# A nanobody against an Asgard SCP2 domain-containing protein

The starting design is a nanobody that sets all three CDR loops and part of its framework against an SCP2 domain-containing protein from the Asgard group. The structures and binding effects described here are inferred by computation, not observed in experiments.

Target sequence: MVKIEARFRNFVAKFGGISKKLLDNLGEKAPDFVRMSLKANLQLDDKKYTLILSPEESNFMDGHDPFTEFKVISDEQFWHDVFDGKYTFFGGYTRNLVEIPNFRPNRYKVFFISGMLAMLQSMKVTF

Starting nanobody: DVQLQASGGGSVQAGGSLRLSCVASQNIFEYFILGWYRQVPGSQRERVALIKNDRAHYAGSVEGRFTISRDNAKNSIYLQMNNLKPEDSAVYYCRALSEDDYWGQGTQVTVSS

Numbering is sequential along each chain, not by an antibody scheme, and residues are the binder's unless marked as the target's.

CDR1 and CDR2 rest on the target loop from Asn96 to Glu99. In CDR3, Leu97 lies on the target's strand residues Ile73 and Ser74, Arg95 pairs with target Asp45, and Glu99 pairs with target Lys71. From the framework, Tyr37 hydrogen-bonds to target Asp75, while Arg47 forms salt bridges with target Asp75 and Asp81. Each variant is built on the working design, the best so far, and compared with it.

## Contacts with the target's loop and strand

The first variant combines Y31D, K52H and L97M. Tyr31 grazes target Glu99, Lys52 forms a salt bridge with it and contacts target Asn96, and Leu97 covers the target strand. Its predicted binding underperforms the working design, and no reliable pose emerges. Histidine is shorter than lysine and mostly uncharged, so it may not sustain the salt bridge.

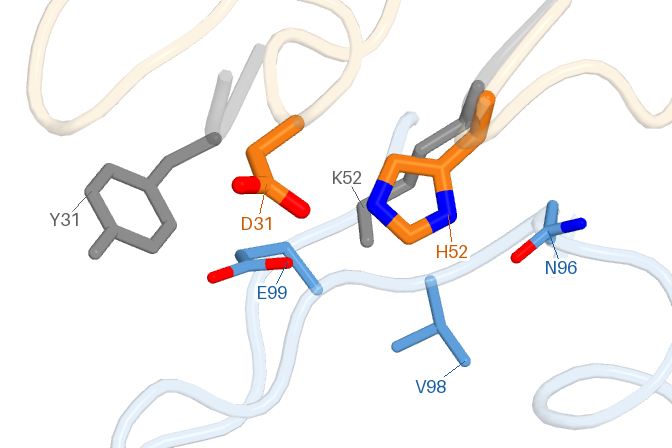
K52H and Y31D overlaid on the earlier pose near target Asn96, Val98 and Glu99, with old side chains gray, new ones orange and target residues blue. These views use one predicted model apiece and draw its polar contacts as dashes; only those that persist from model to model count as bonds in the text.

Next come I33L, N53G and H57N. Ile33 packs against target Val98 and Glu99, Asn53 brushes target Asn96, and His57 rests on target Leu97. As a result of these changes, predicted affinity holds, and the starting design stays. Asn57 keeps histidine's contact, Leu33 touches only lightly and Gly53 has no steady partner. Lys52 loses its packing on target Glu99 and Ser98 its backbone bond to target Gln43, apparently at little net cost.

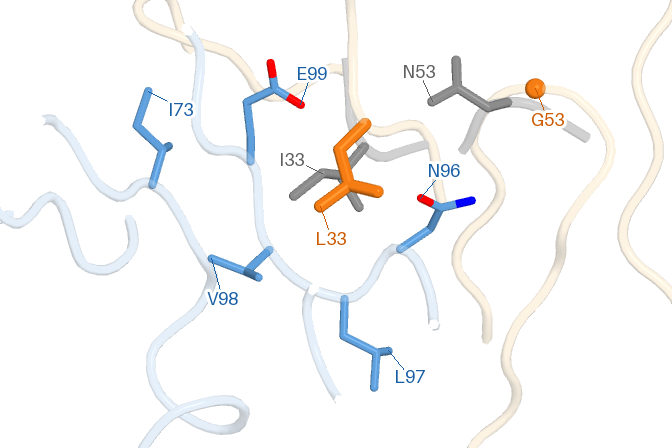
I33L and N53G beside target Ile73 and the Asn96–Glu99 loop.

K52S, L97T, S98Y and E99S replace the lysine paired with target Glu99 and the CDR3 stretch that grips target Gln43, Lys71, Ile73 and Ser74. The computed effect on binding is strongly unfavorable, with no dependable pose. Serine can replace neither charged partner, a plausible cause of the loss.

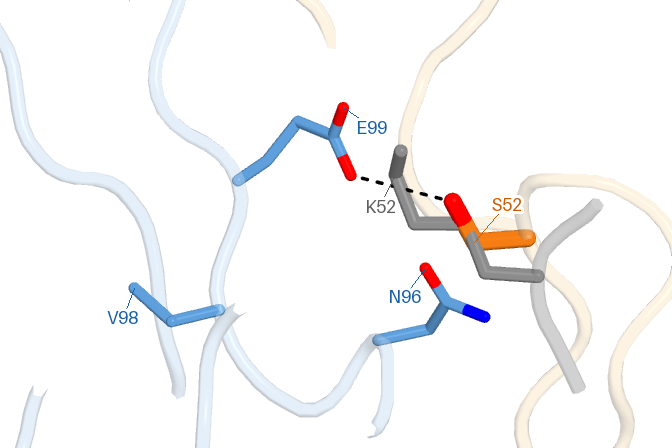
K52S near target Asn96, Val98 and Glu99.

Y31M, L50I, H57D and L97A alter light contacts from Tyr31 and Leu50, the packing of His57 on target Leu97, and the leucine on the target strand. The prediction classes this variant as strongly affinity-reducing, and its placement is uncertain. Alanine probably leaves target Ile73 uncovered, while Asp57 puts charge beside a nonpolar side chain.

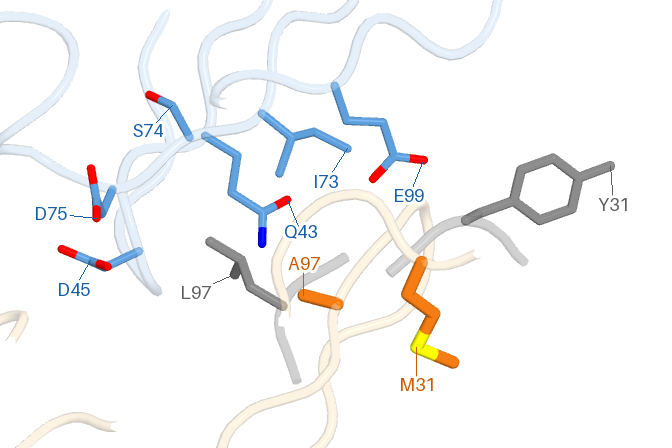
L97A and Y31M with target Ile73, Ser74 and Glu99.

With Y31S, L50F and L97Y, Tyr31's slight touch on target Glu99, Leu50's on target Asp75 and Leu97, and the strand contact all change. The binder's modelled hold loosens sharply, leaving no settled pose. Aromatic rings may be too bulky where the leucines sit.

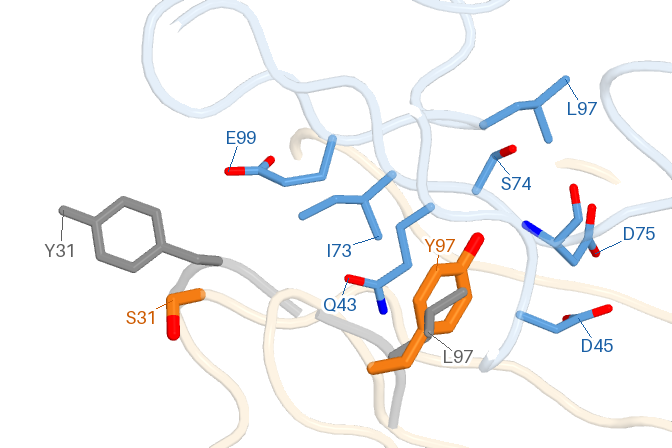
L97Y and Y31S overlaid on the earlier pose near target Ile73, Ser74 and Glu99.

I33F and L97E replace the aliphatic side chains on target Val98 and Ile73, respectively. The complex is predicted to form far less readily, with no trustworthy arrangement. Glutamate would bring negative charge onto a nonpolar patch near target Asp75, and phenylalanine may crowd the target loop.

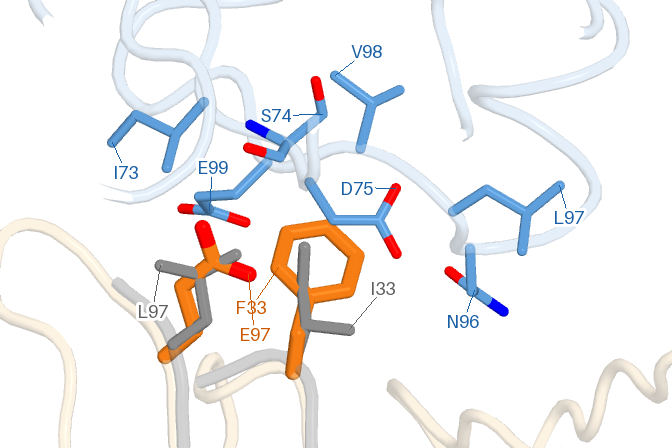
I33F and L97E overlaid on the earlier pose near target Ile73, Asp75 and Val98.

## The charged contacts of CDR2 and CDR3

F32Y, K52R and D100G change two residues without steady target contacts, along with the lysine on target Asn96 and Glu99. Predicted binding outperforms the working design, and all three changes carry forward. Arg52 hydrogen-bonds to target Asn96 and packs on it and target Glu99, which also gains packing from Tyr31 and a hydrogen bond from Ser98. Arginine's broad, donor-rich tip may suit this polar loop, although Tyr32 and Gly100 could help indirectly.

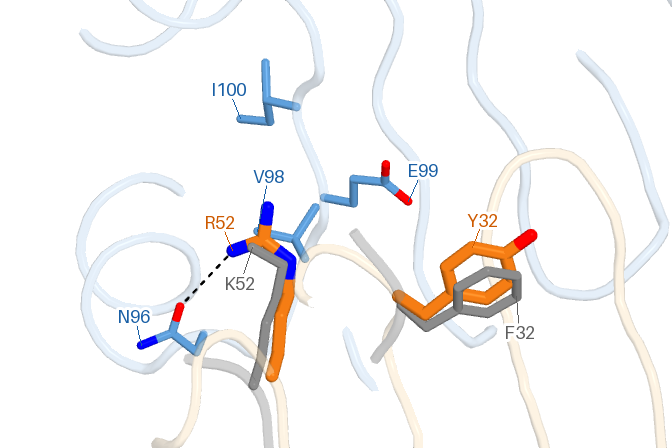
K52R and F32Y near target Asn96, Val98, Glu99 and Ile100.

I33L and H57N, at the contacts with target Val98 and Leu97, now join E99D, which shortens the partner of target Lys71. As a result, predicted affinity decreases steeply, and no reliable pose remains. The first two changes were tolerated earlier, so the shorter acid or the altered background may be responsible.

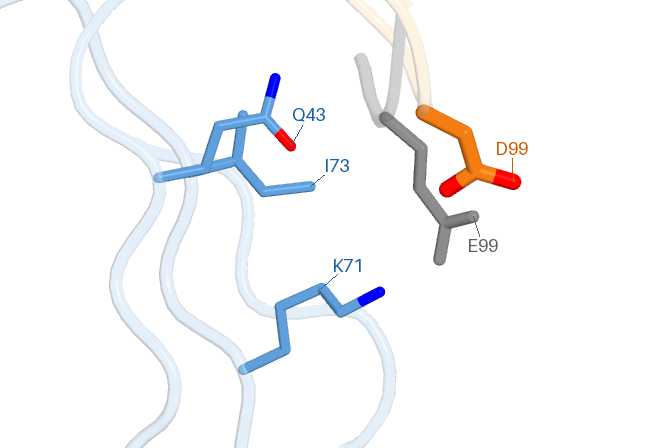
E99D overlaid on the earlier pose beside target Gln43, Lys71 and Ile73.

R55Y, L97E, S98G and E99D alter the packing of Arg55 on target Asn96 and the CDR3 contacts with target Gln43, Lys71 and Ile73. The computed effect is strongly unfavorable, and the pose is unresolved. Charge at position 97 is again suspect, and glycine may make the loop floppier.

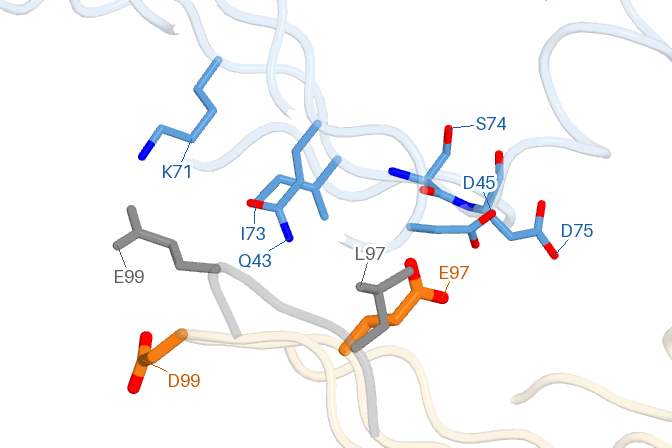
L97E and E99D overlaid on the earlier pose near target Lys71, Ile73 and Asp75.

I33L and E99D are then tested as a pair, changing the packing on target Val98 and the salt bridge to target Lys71. The variant is classed as affinity-reducing in the prediction. Asp99 keeps the bridge but loses its packing, and Leu33 only skims the target. Arg47 and Leu50 settle on target Leu97 and Tyr31 moves to target Pro101, while Arg47's bridge to target Asp81 and Ser98's bond to target Glu99 disappear. The loss is milder than with H57N included, so that change appears costly in this setting.

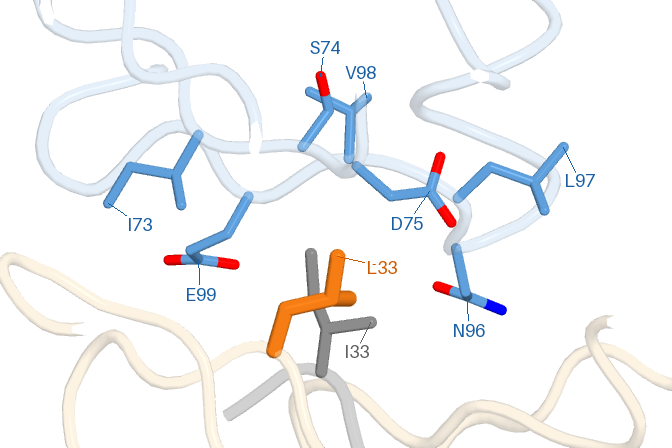
I33L beside target Ile73 and the Asn96–Glu99 loop.

The same pair returns with E30R and R55G. Glu30 has no steady target contact, and Arg55 packs on target Asn96. With these four changes, the modelled hold tightens, and the variant becomes the working design. Leu33 now packs on target Leu97 and Val98, Asp99 adds a backbone bond to target Lys48, and Tyr31, Arg47 and Leu50 shift as before. E30R, R55G or both therefore make the difference, though Arg30 has no steady contact and Gly55 hardly any. Glycine may let CDR2 settle differently, or Arg30 may complement the site's acidity from a distance.

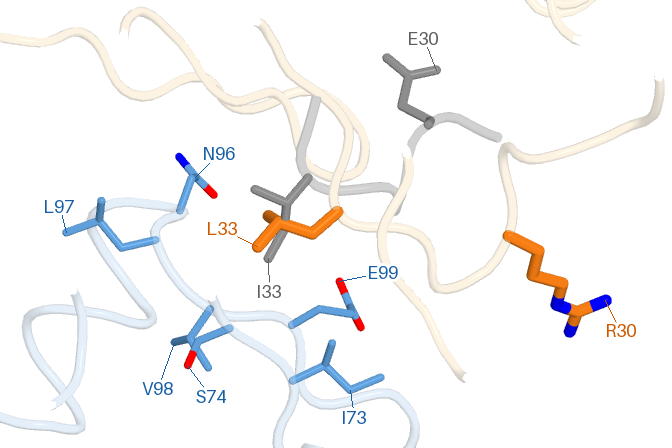
I33L and E30R with target Leu97, Val98 and Glu99.

## The target's aspartate pair and the surroundings of its Leu97

Y31A, L50K, R95L and D101S change the packing on target Pro101 and Leu97, the salt bridge to target Asp45, and an aspartate pressed against the like-charged target Asp45 and Asp46. The complex is predicted to form much less readily, without a dependable pose. Losing the bridge and placing lysine against a leucine could outweigh any relief of repulsion.

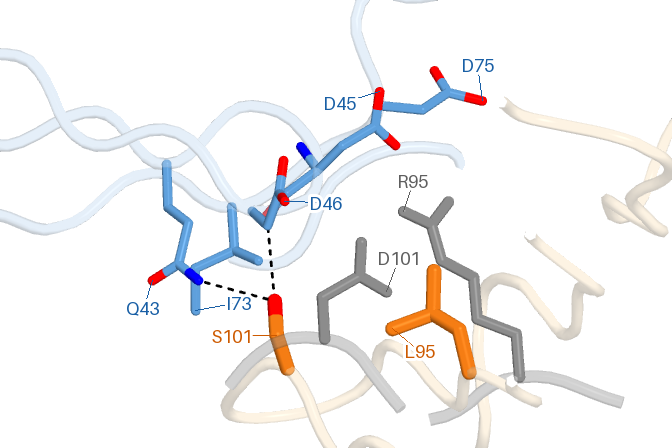
D101S and R95L near target Asp45 and Asp46.

R52K, D54G, G100D and D101N follow. Arg52 by now bonds to target Tyr93, Asn96, Val98 and Glu99, Asp54 and Gly100 have little or no contact, and Asp101 faces the target aspartates. Predicted binding parallels the working design, which is retained. Lys52 only packs, while Asn101 contacts the aspartates without repulsion. Arg95 gains packing on target Asp45, and His57 bonds to the backbone of target Arg95. Gains and losses may cancel.

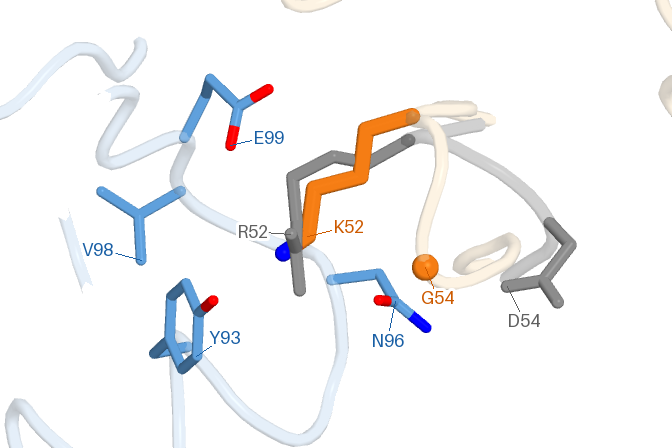
R52K and D54G near target Tyr93, Asn96, Val98 and Glu99.

Y31S, L50R, G55I and L97R replace residues touching target Pro101, Leu97, Asn96 and Ile73, respectively. As a result, computed affinity falls sharply, and the binder has no clear placement. Despite the nearby acids, arginine probably substitutes poorly for either leucine's nonpolar packing.

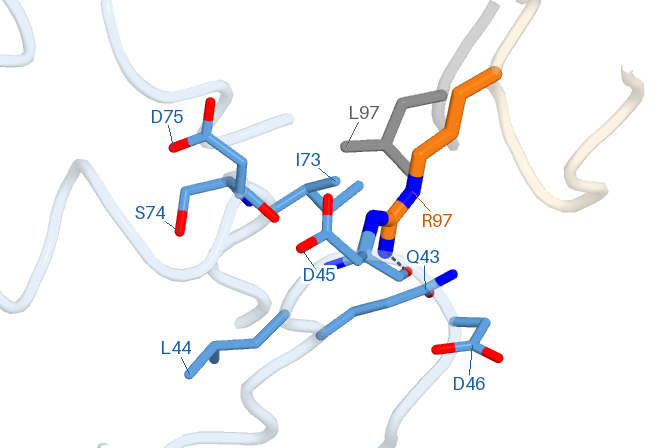
L97R beside target Asp45, Ile73, Ser74 and Asp75.

L33W and L50E change two leucines that pack on target Leu97. The predicted effect is strongly unfavorable, with no credible pose. Tryptophan may not fit, and burying glutamate would cost it its surrounding water.

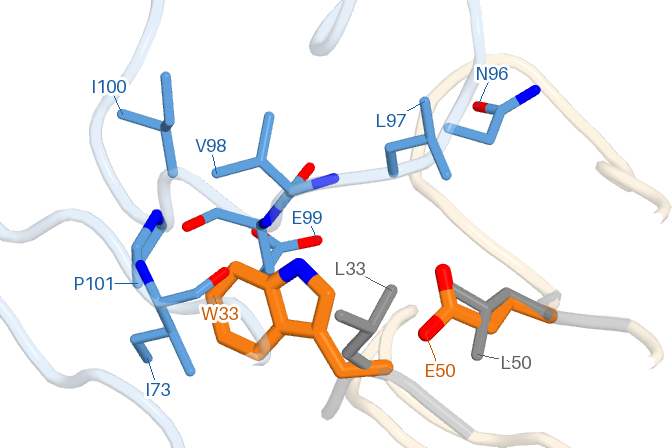
L33W and L50E overlaid on the earlier pose near target Leu97 and Val98.

G55N, R95G and D101Y alter a faint contact with target Asn96 and both residues facing target Asp45. The prediction classes the variant as strongly affinity-reducing, and the pose is uncertain. As with R95L, the salt bridge cannot form, which suggests that it matters.

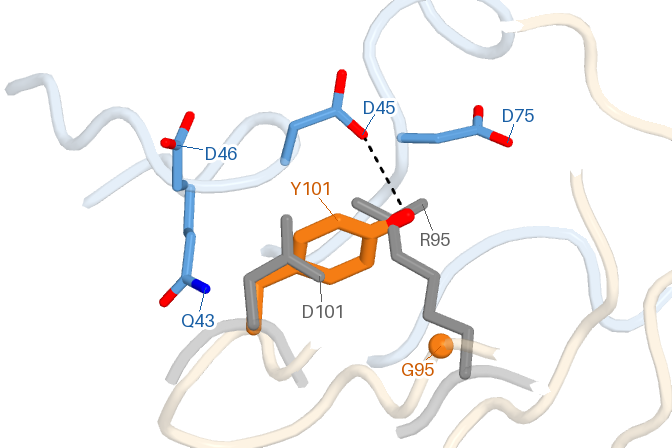
D101Y and R95G near target Asp45 and Asp46.

L50S and G55W replace the leucine on target Leu97 and the glycine grazing target Asn96. The modelled hold loosens greatly, with no settled pose. Serine offers little nonpolar surface, and tryptophan may obstruct CDR2's approach.

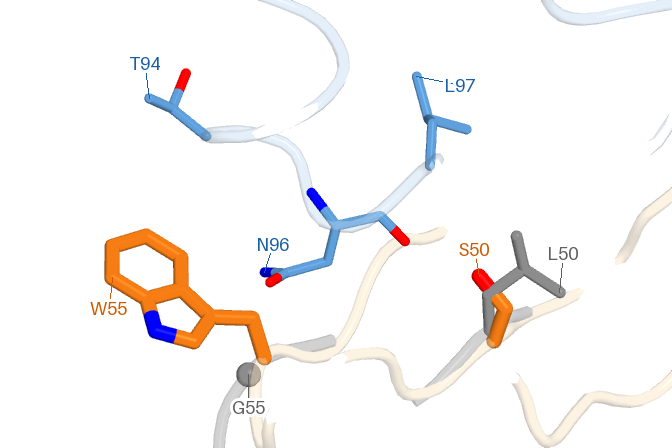
L50S and G55W overlaid on the earlier pose near target Thr94, Asn96 and Leu97.

H57N and D101S change the histidine on target Asn96 and Leu97 and the aspartate beside the target's acidic pair. The complex is predicted to form more readily, and both changes are kept. Asn57 retains its packing and bonds to the backbone of target Arg95, while Ser101 rests on target Asp46. Arg95 gains packing on target Asp45 and Arg52 on target Asn96, though Asp99 loses its bond to target Gln43. Relief of charge repulsion is a likely contributor, but the two changes are not tested separately.

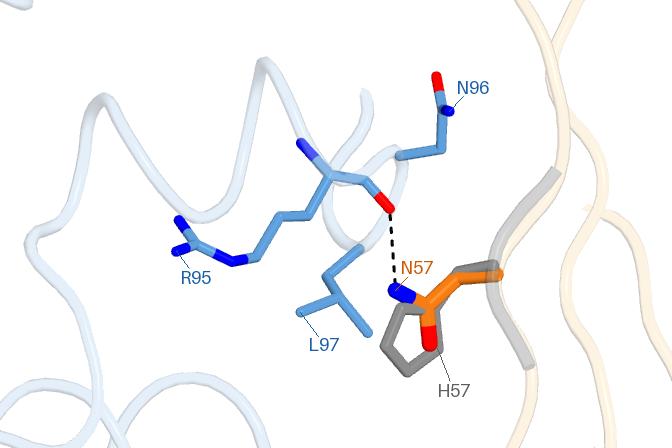
H57N beside target Arg95, Asn96 and Leu97.

## The interface as a whole

This last variant is the best overall, with a confidently modelled interface and far better predicted binding than the start. It carries E30R, F32Y, I33L, K52R, R55G, H57N, E99D, D100G and D101S.

Final nanobody: DVQLQASGGGSVQAGGSLRLSCVASQNIFRYYLLGWYRQVPGSQRERVALIRNDGANYAGSVEGRFTISRDNAKNSIYLQMNNLKPEDSAVYYCRALSDGSYWGQGTQVTVSS

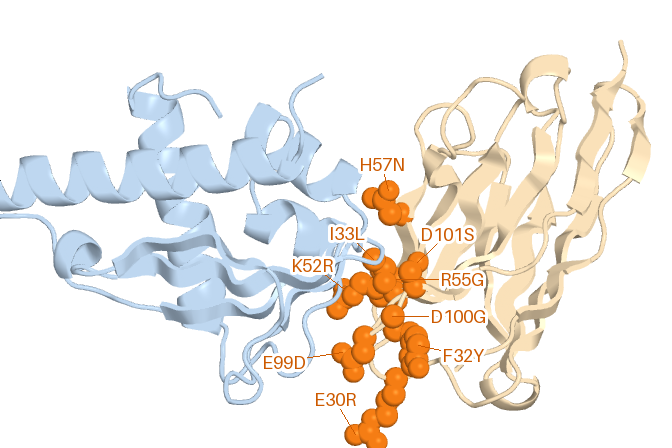
The final complex, with the target pale blue, the binder pale orange and side chains that differ from the start as orange spheres.

The predictions favor leucines at binder positions 50 and 97, covering target Leu97 and Ile73, with Tyr31 on target Pro101 and an aliphatic residue at 33. Around them, they favor matched charges: Arg95 with target Asp45, Arg47 with target Asp75 alongside the hydrogen bond from Tyr37, and an acid at 99 with target Lys71. Arg52 and Asn57 supply hydrogen bonds along target Tyr93 to Glu99, and a small neutral residue at 101 appears to suit the target's aspartate pair.

The predictions disfavor replacing Tyr31, Leu50, Arg95 or Leu97, and placing aromatic bulk at 33 or 55. Because every variant combines changes, these are patterns rather than isolated effects. Even conservative changes such as I33L, H57N and E99D depend on their neighbors, and are best judged in the design that will carry them.